# Binding the isoleucine loop of dTDP-4-dehydrorhamnose 3,5-epimerase

An isoleucine on a surface loop marked the centre of this site on bacterial dTDP-4-dehydrorhamnose 3,5-epimerase, the target of an 82-residue helical minibinder. All structures were computed, and every statement about binding is a prediction from a modelled interface, not a measurement.

Target: MNPGIVDPPTVDSEWSMLQEPTINGVRVKDIRPVVTGDGCLTEVWRKDWDFDGLEIGQVFQRLLDPGAINGWHAHIVTTDRLFCAHGRVRVSLYDGRRSSPTFGAVWQRIIGAERPALILVPPGVWHAVTALGQRPSLLLNLVDQGYDYAAPDHRRLPLDTPHIPLRLR

Starting binder: SNIIKKFIPSLLMFLDIIEQMGDFTPKEILKLLIRLVKKFLKQHGIPEDSSSPVGTFYRAIQKWSDEDVEKFLEILRKIKKQ

Backbone model:
């Protein structure tokens, strides 16, 4: 019988995340919801947070069925800020930028209603999002530049691509 | 500050991404480059009409031809090799 594996801590004694992003230019802003007598308030974005010095050019949402995987995606010049507004997702990143000091690195983070965070994904970093749990997950993306039909900013790779050393299934 | 020291690596990263991710026409590259430089100016609080080197570059590239784009990419390739 399999005796199980040690469940290593994901936070330190101050309940801060133990693992910083291993990909250059990726940033995480943990968000603490405010619980009130009538519910819970989670701020998604404030101009004065000075998170990355960029504007929001577009906000879109993606509703993911349980177990769905969306990706792999990368942008040439657009920066993504991913937020899980309902449910729970695993964000998976791969640094495909050859001149990056972290070229080849992978990084994953689970975010959702119980652990809200913004994840900044810079251009050239591949990302995929896996919906976890038994309910649909609602992903928001606060992109710094809106969609532009005339500028081919978006790229895709198959989920099982041999070019990314991470299996999502 | 050393804004140029941040700008050149951004341009070299742009070159990498462009060359890794497909077949772009010079016109497509220019549109993406304009977006990149505008974003860099914004991130660093530099007005688009600034007399700074990056502000001047931003305004100059608006007028570039396909040949200007190709020459620029070759310049970046040479810098990368150093």
């Amino acid at each position: 019988m399999n005796p199980g594996i040690v469940d290593p801590p994901t936070v330190d004694s101050e309940w801060s995340m133990l693992q910083e992003p291993t990909i250059n230019g990726v940033r995480v802003k943990d968000i603490r919801p405010v619980v009130t007598g009538d519910g819970c308030l989670t701020e998604v974005w404030r101009k004065d947070w000075d998170f990355d010095g960029l504007e929001i050019g577009q906000v879109f949402q993606r509703l993911l069925d349980p177990g769905a995987i969306n990706g792999w995606h990368a942008h040439i010049v657009t920066t993504d800020r991913l937020f899980c507004a309902h449910g729970r997702v695993r964000v998976s990143l791969y640094d495909g930028r050859r001149s990056s000091p972290t070229f080849g690195a992978v990084w994953q983070r689970i975010i959702g209603a119980e652990r809200p965070a913004l994840i900044l994904v810079p251009p050239g970093v591949w990302h995929a999002v896996t919906a976890l749990g038994q309910r649909p997950s609602l992903l928001l993306n606060l992109v710094d530049q809106g969609y532009d039909y005339a500028a081919p900013d978006h790229r895709r790779l198959p989920l099982d691509t041999p070019h990314i050393p991470l299996r999502l299934r | 500050s050393n804004i140029i020291k941040k700008f050149i690596p951004s341009l070299l990263m742009f070159l990498d991404i462009i060359e890794q991710m497909g077949d772009f026409t010079p016109k497509e590259i220019l549109k993406l480059l304009i977006r990149l430089v505008k974003k860099f100016l914004k991130q660093h609080g530099i007005p688009e009409d600034s007399s700074s080197p990056v502000g001047t570059f931003y305004r100059a590239i608006q007028k570039w031809s396909d040949e200007d784009v190709e020459k620029f990419l070759e310049i970046l390739r040479k810098i990368k090799k150093q």

The isoleucine, target I76, was surrounded by binder F14, I17, I18 and M21 from helix 1, F24 from the following loop, and L32 from helix 2. Helix 1 also lay along the target's G96 to S100 loop. On helix 2, binder K39 packed against target L54, hydrogen-bonded to T79 and the V77 backbone, and formed a salt bridge with D144.

## The S99 and D144 flanks

The first candidate, M13H, I17V and K42M, was predicted to bind much more weakly than the start. H13 added hydrogen bonds to the backbone of target S99 and S100, but the shorter V17 lost P123 and G124, and M42 gave up a salt bridge with target E55. The new bonds apparently could not offset those losses.

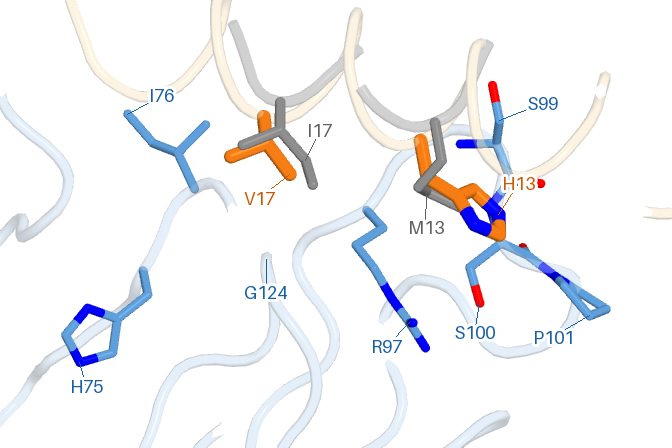
M13H and I17V near target I76, S99, S100 and G124, with old side chains gray, new ones orange and target residues blue. The close-ups each come from a single predicted structure, whose polar contacts are dashed; the text counts only contacts that most of the models share.

With M13R, Q20G and K39G, the binder was predicted to bind more weakly. R13 no longer rested on target R97 and S100, G20 lost the hydrogen bonds to the G96 and R98 backbone, and G39 had no side chain to sustain the lysine's polar network.

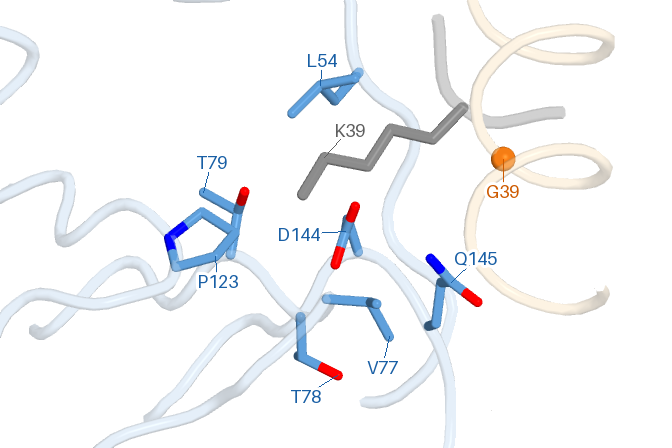
K39G beside target V77, T79 and D144.

D16L, K39F and K42M made predicted binding much weaker. No reliable pose emerged, so the new contacts were unknown. Hydrophobic residues had replaced the charged partners of target S99, D144 and E55, a plausible cause.

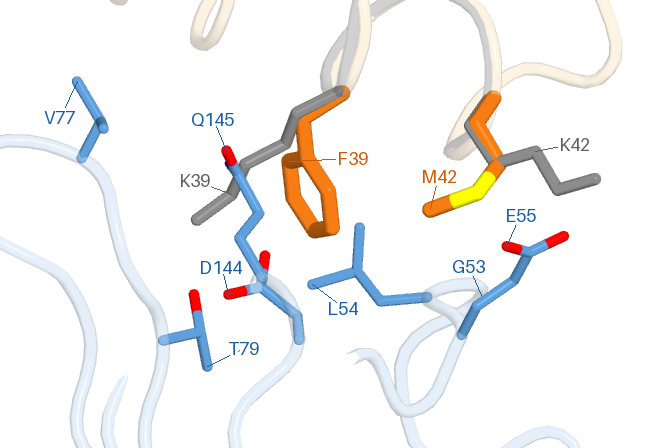
K39F and K42M laid onto the earlier design's pose, near target E55, T79 and D144.

The candidate carrying M21D, F24W and K39S was also predicted to bind much more weakly. M21 had nestled among target A74, I76, G124, W126 and R155, whereas D21 only grazed R155. W24 kept I76 but lost P152 and R155, and the short S39 bonded to target Q145 in place of the lysine's partners.

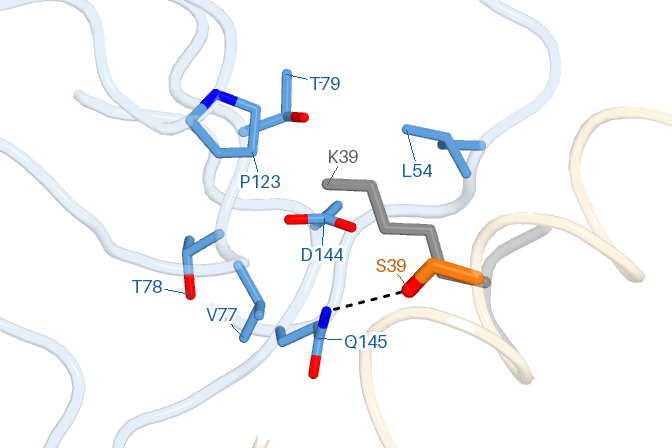
K39S with target T79, D144 and Q145.

## Around I76 and V77

L12V, L36W and K80R gave a candidate predicted to bind more tightly. On helix 2, L36 had only brushed target V77, while W36 packed against V77 and P123. Binder R35 gained a salt bridge with target D153 and a bond to the A151 backbone, although binder F14 loosened from I76 and V77. As V12 and R80 scarcely reached the target, the broad indole covering nonpolar surface was the likeliest contributor, though it was not tested alone. This became the best design so far.

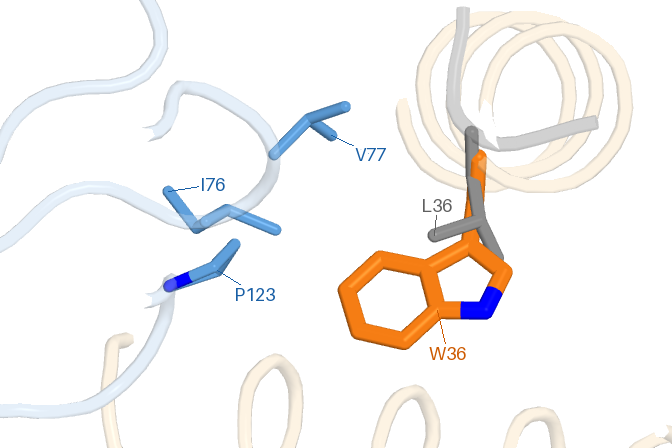
L36W beside target I76, V77 and P123.

Adding F14Y, M21N and K39Y led to much weaker predicted binding. The complex could not be modelled with confidence, leaving no contacts to explain it. Shortening residue 21 and removing the charge facing target D144 may both have mattered.

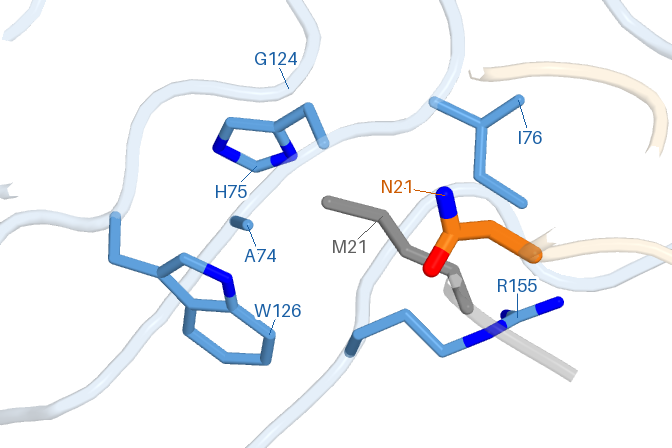
M21N near target A74, I76, W126 and R155.

With F14E, K39R and Q43R, the design was predicted to bind much more weakly. R39 kept the salt bridge to target D144 but lost the bonds to V77 and T79, and E14 brought a charge near nonpolar I76 and V77. A new bond from binder R43 to the target D52 backbone evidently did not compensate.

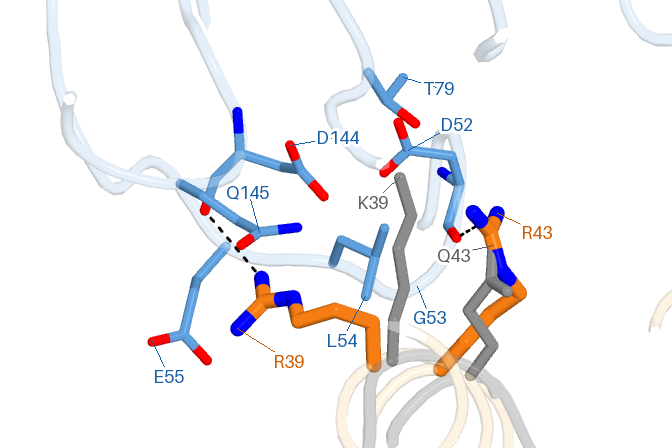
K39R and Q43R with target D52, L54, T79 and D144.

The Q20D, M21Q and L32F candidate was predicted to bind more tightly. D20 stayed against target G96 and added hydrogen bonds to W126 and H163. Q21 gave up methionine's packing on G124 and W126, but retained A74, I76 and R155 and bonded to the H75 backbone. F32 extended its packing from target I76 and V77 to D153. Better polar pairing and a larger ring may each have helped, and all three mutations were carried forward in the new best design so far.

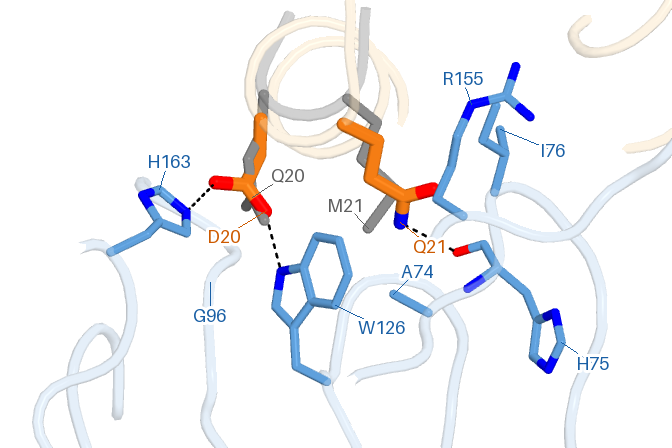
M21Q and Q20D among target H75, I76, W126 and H163.

D20P, F32W and K39R weakened predicted binding relative to that design. Proline, which tends to strain a helix, lost the bonds to target W126 and H163, while W32 reached nothing new. This time R39 kept the hydrogen bonds to target V77 and T79 but missed D144, again reproducing only part of the lysine's network.

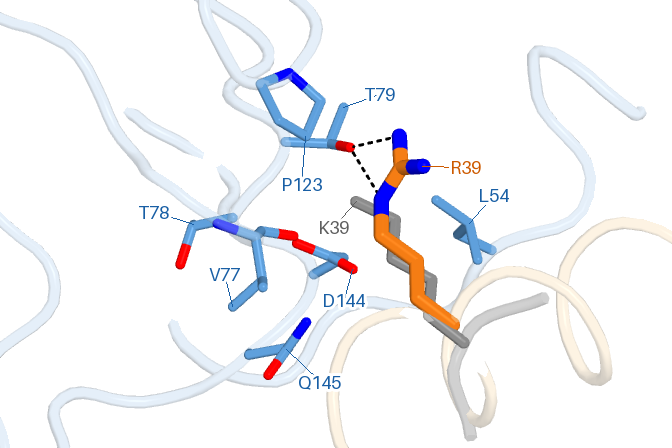
K39R beside target V77, T79, P123 and D144.

## The W126 and R155 side

The combination of F14Y, Q21F and F24E was predicted to bind much more weakly. Y14 bonded to the target I76 backbone, but F21 lost the bond to H75, and E24 traded packing on I76 and R155 for a salt bridge with R155. Binder D20 also exchanged target W126 for R98. The added ion pairs seemed a poor substitute for close fit.

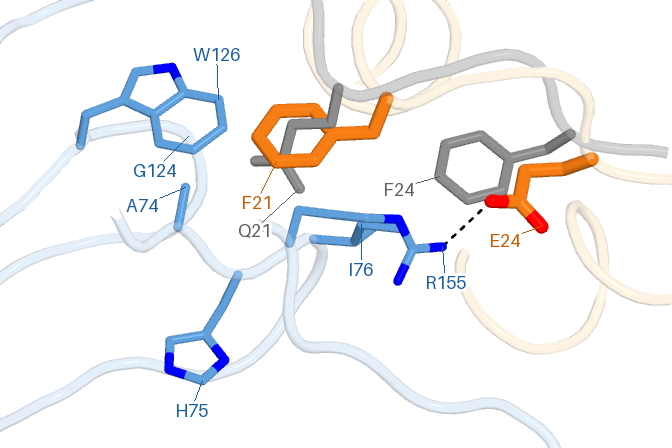
Q21F and F24E near target H75, I76, W126 and R155.

Much weaker binding was also predicted for D16H, I17W and F32H. H16 lost aspartate's hydrogen bonds to target S99, the bulky W17 met A74 and W126 instead of R97 and P123, and H32 lost V77. Binder M13 left target R97 and S100 too, suggesting that helix 1 had shifted off that loop.

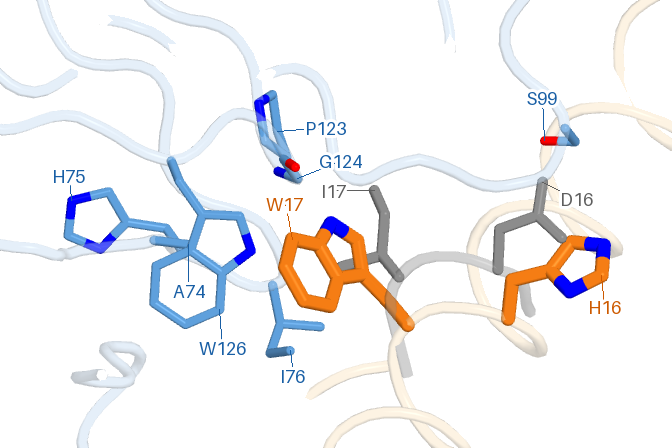
I17W and D16H with target I76, S99, P123 and W126.

S10A, Q21L and W36Y produced a candidate predicted to bind more weakly. Position 10 had no lasting contact in either form. L21 packed broadly, but its side chain could not bond to the target H75 backbone, and Y36 only skimmed I76 and V77, losing tryptophan's reach to P123.

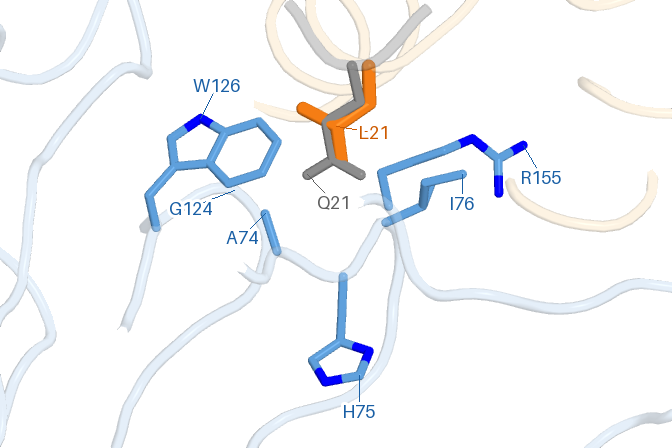
Q21L among target A74, H75, W126 and R155.

## From D153 across the central loop to D144

After D20E, F32M and R35K, the binder was predicted to bind more weakly. E20 held target W126 but not H163, M32 lost D153, and K35 paired with D148 instead of D153. Every charge was preserved, so side-chain length and shape probably made the difference.

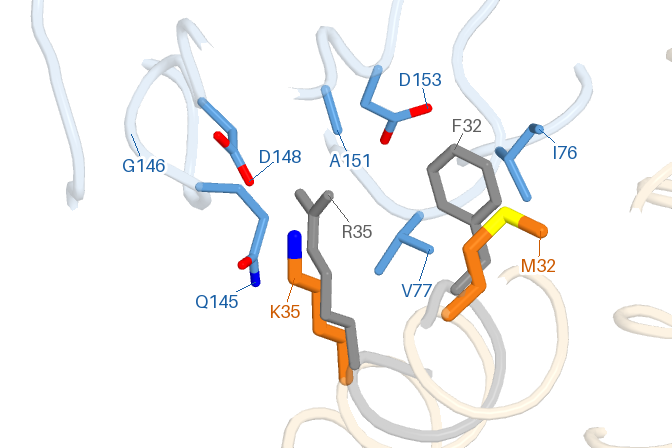
R35K and F32M near target V77, D148 and D153.

The V12T, M13S and Q21D candidate was predicted to bind much more weakly. T12 remained marginal, and S13 lost methionine's packing against target R97 and S100. D21 formed a salt bridge with R155 but abandoned A74, H75 and I76, consistent with this position needing a longer side chain.

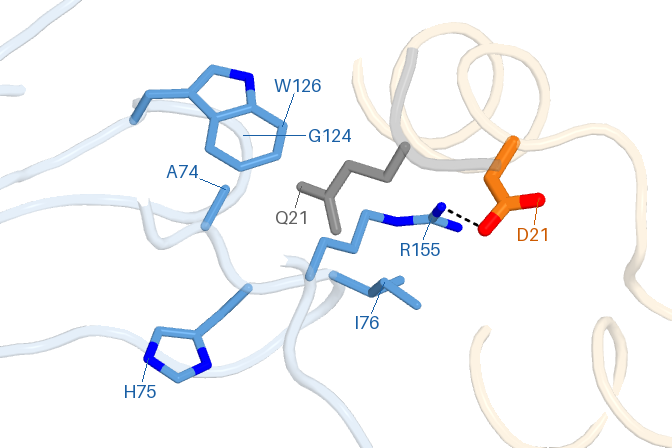
Q21D beside target A74, H75, I76 and R155.

For D20L, Q21S and K39H, predicted binding was far weaker. L20 could not hydrogen-bond to target W126 or H163, S21 retained only R155, and H39 made just glancing contact with D144 and Q145. Polar anchors were thus lost on both helices.

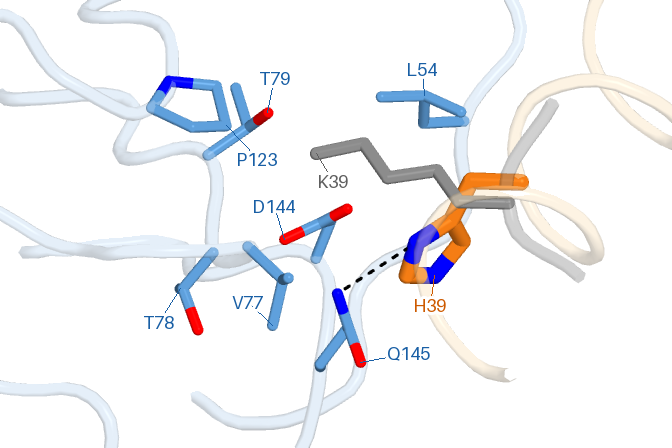
K39H with target T79, D144 and Q145.

D20Y, W36I and K39Q together were predicted to make the design bind much more weakly. Y20 leaned on target W126 without aspartate's hydrogen bonds, and I36 kept V77 but lost P123. The neutral Q39 bonded to D144 and the V77 backbone, yet lacked the salt bridge and the bond to T79.

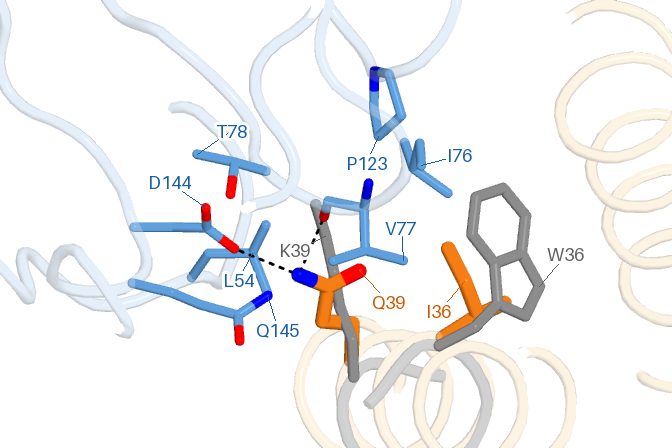
K39Q and W36I near target V77, P123 and D144.

## The whole interface

The best design overall combined L12V, L36W and K80R with Q20D, M21Q and L32F, and was predicted to bind much more tightly than the start, with a confidently modelled interface.

Final binder: SNIIKKFIPSLVMFLDIIEDQGDFTPKEILKFLIRWVKKFLKQHGIPEDSSSPVGTFYRAIQKWSDEDVEKFLEILRKIRKQ

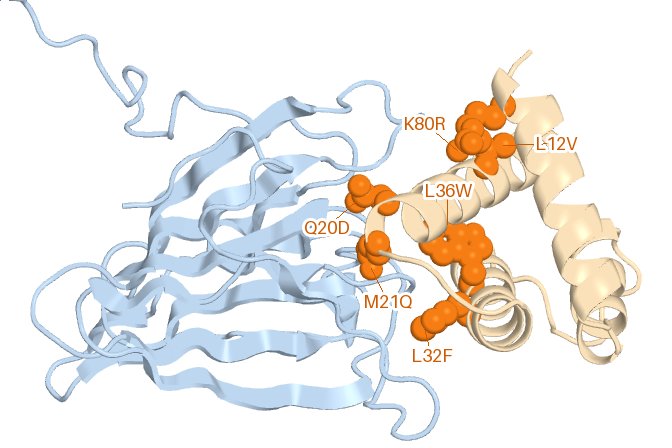
The final complex, with the target pale blue, the binder pale orange and side chains that differ from the start as orange spheres.

Because mutations always came in groups, preferences at single positions remained inferences. The predictions favored a hydrophobic collar around target I76 and V77, built from binder F14, I17, I18 and F24, with phenylalanine at 32 and a tryptophan at 36 large enough to reach target P123.

Around that collar, they favored polar side chains of well-matched length: binder D16 for target S99, D20 for W126 and H163, Q21 for the H75 backbone, R35 for D153, and K39 for V77, T79 and D144 together. At the edges, binder M13 covered target R97 and S100, and binder K42 paired with E55.

The changes to avoid were those that accompanied weaker predicted binding: every replacement tried for K39 or D20, short side chains at 21, a smaller or much bulkier residue at 17, and acidic residues in the collar. A new salt bridge was no assurance of tighter predicted binding when packing or hydrogen bonds were lost along with it.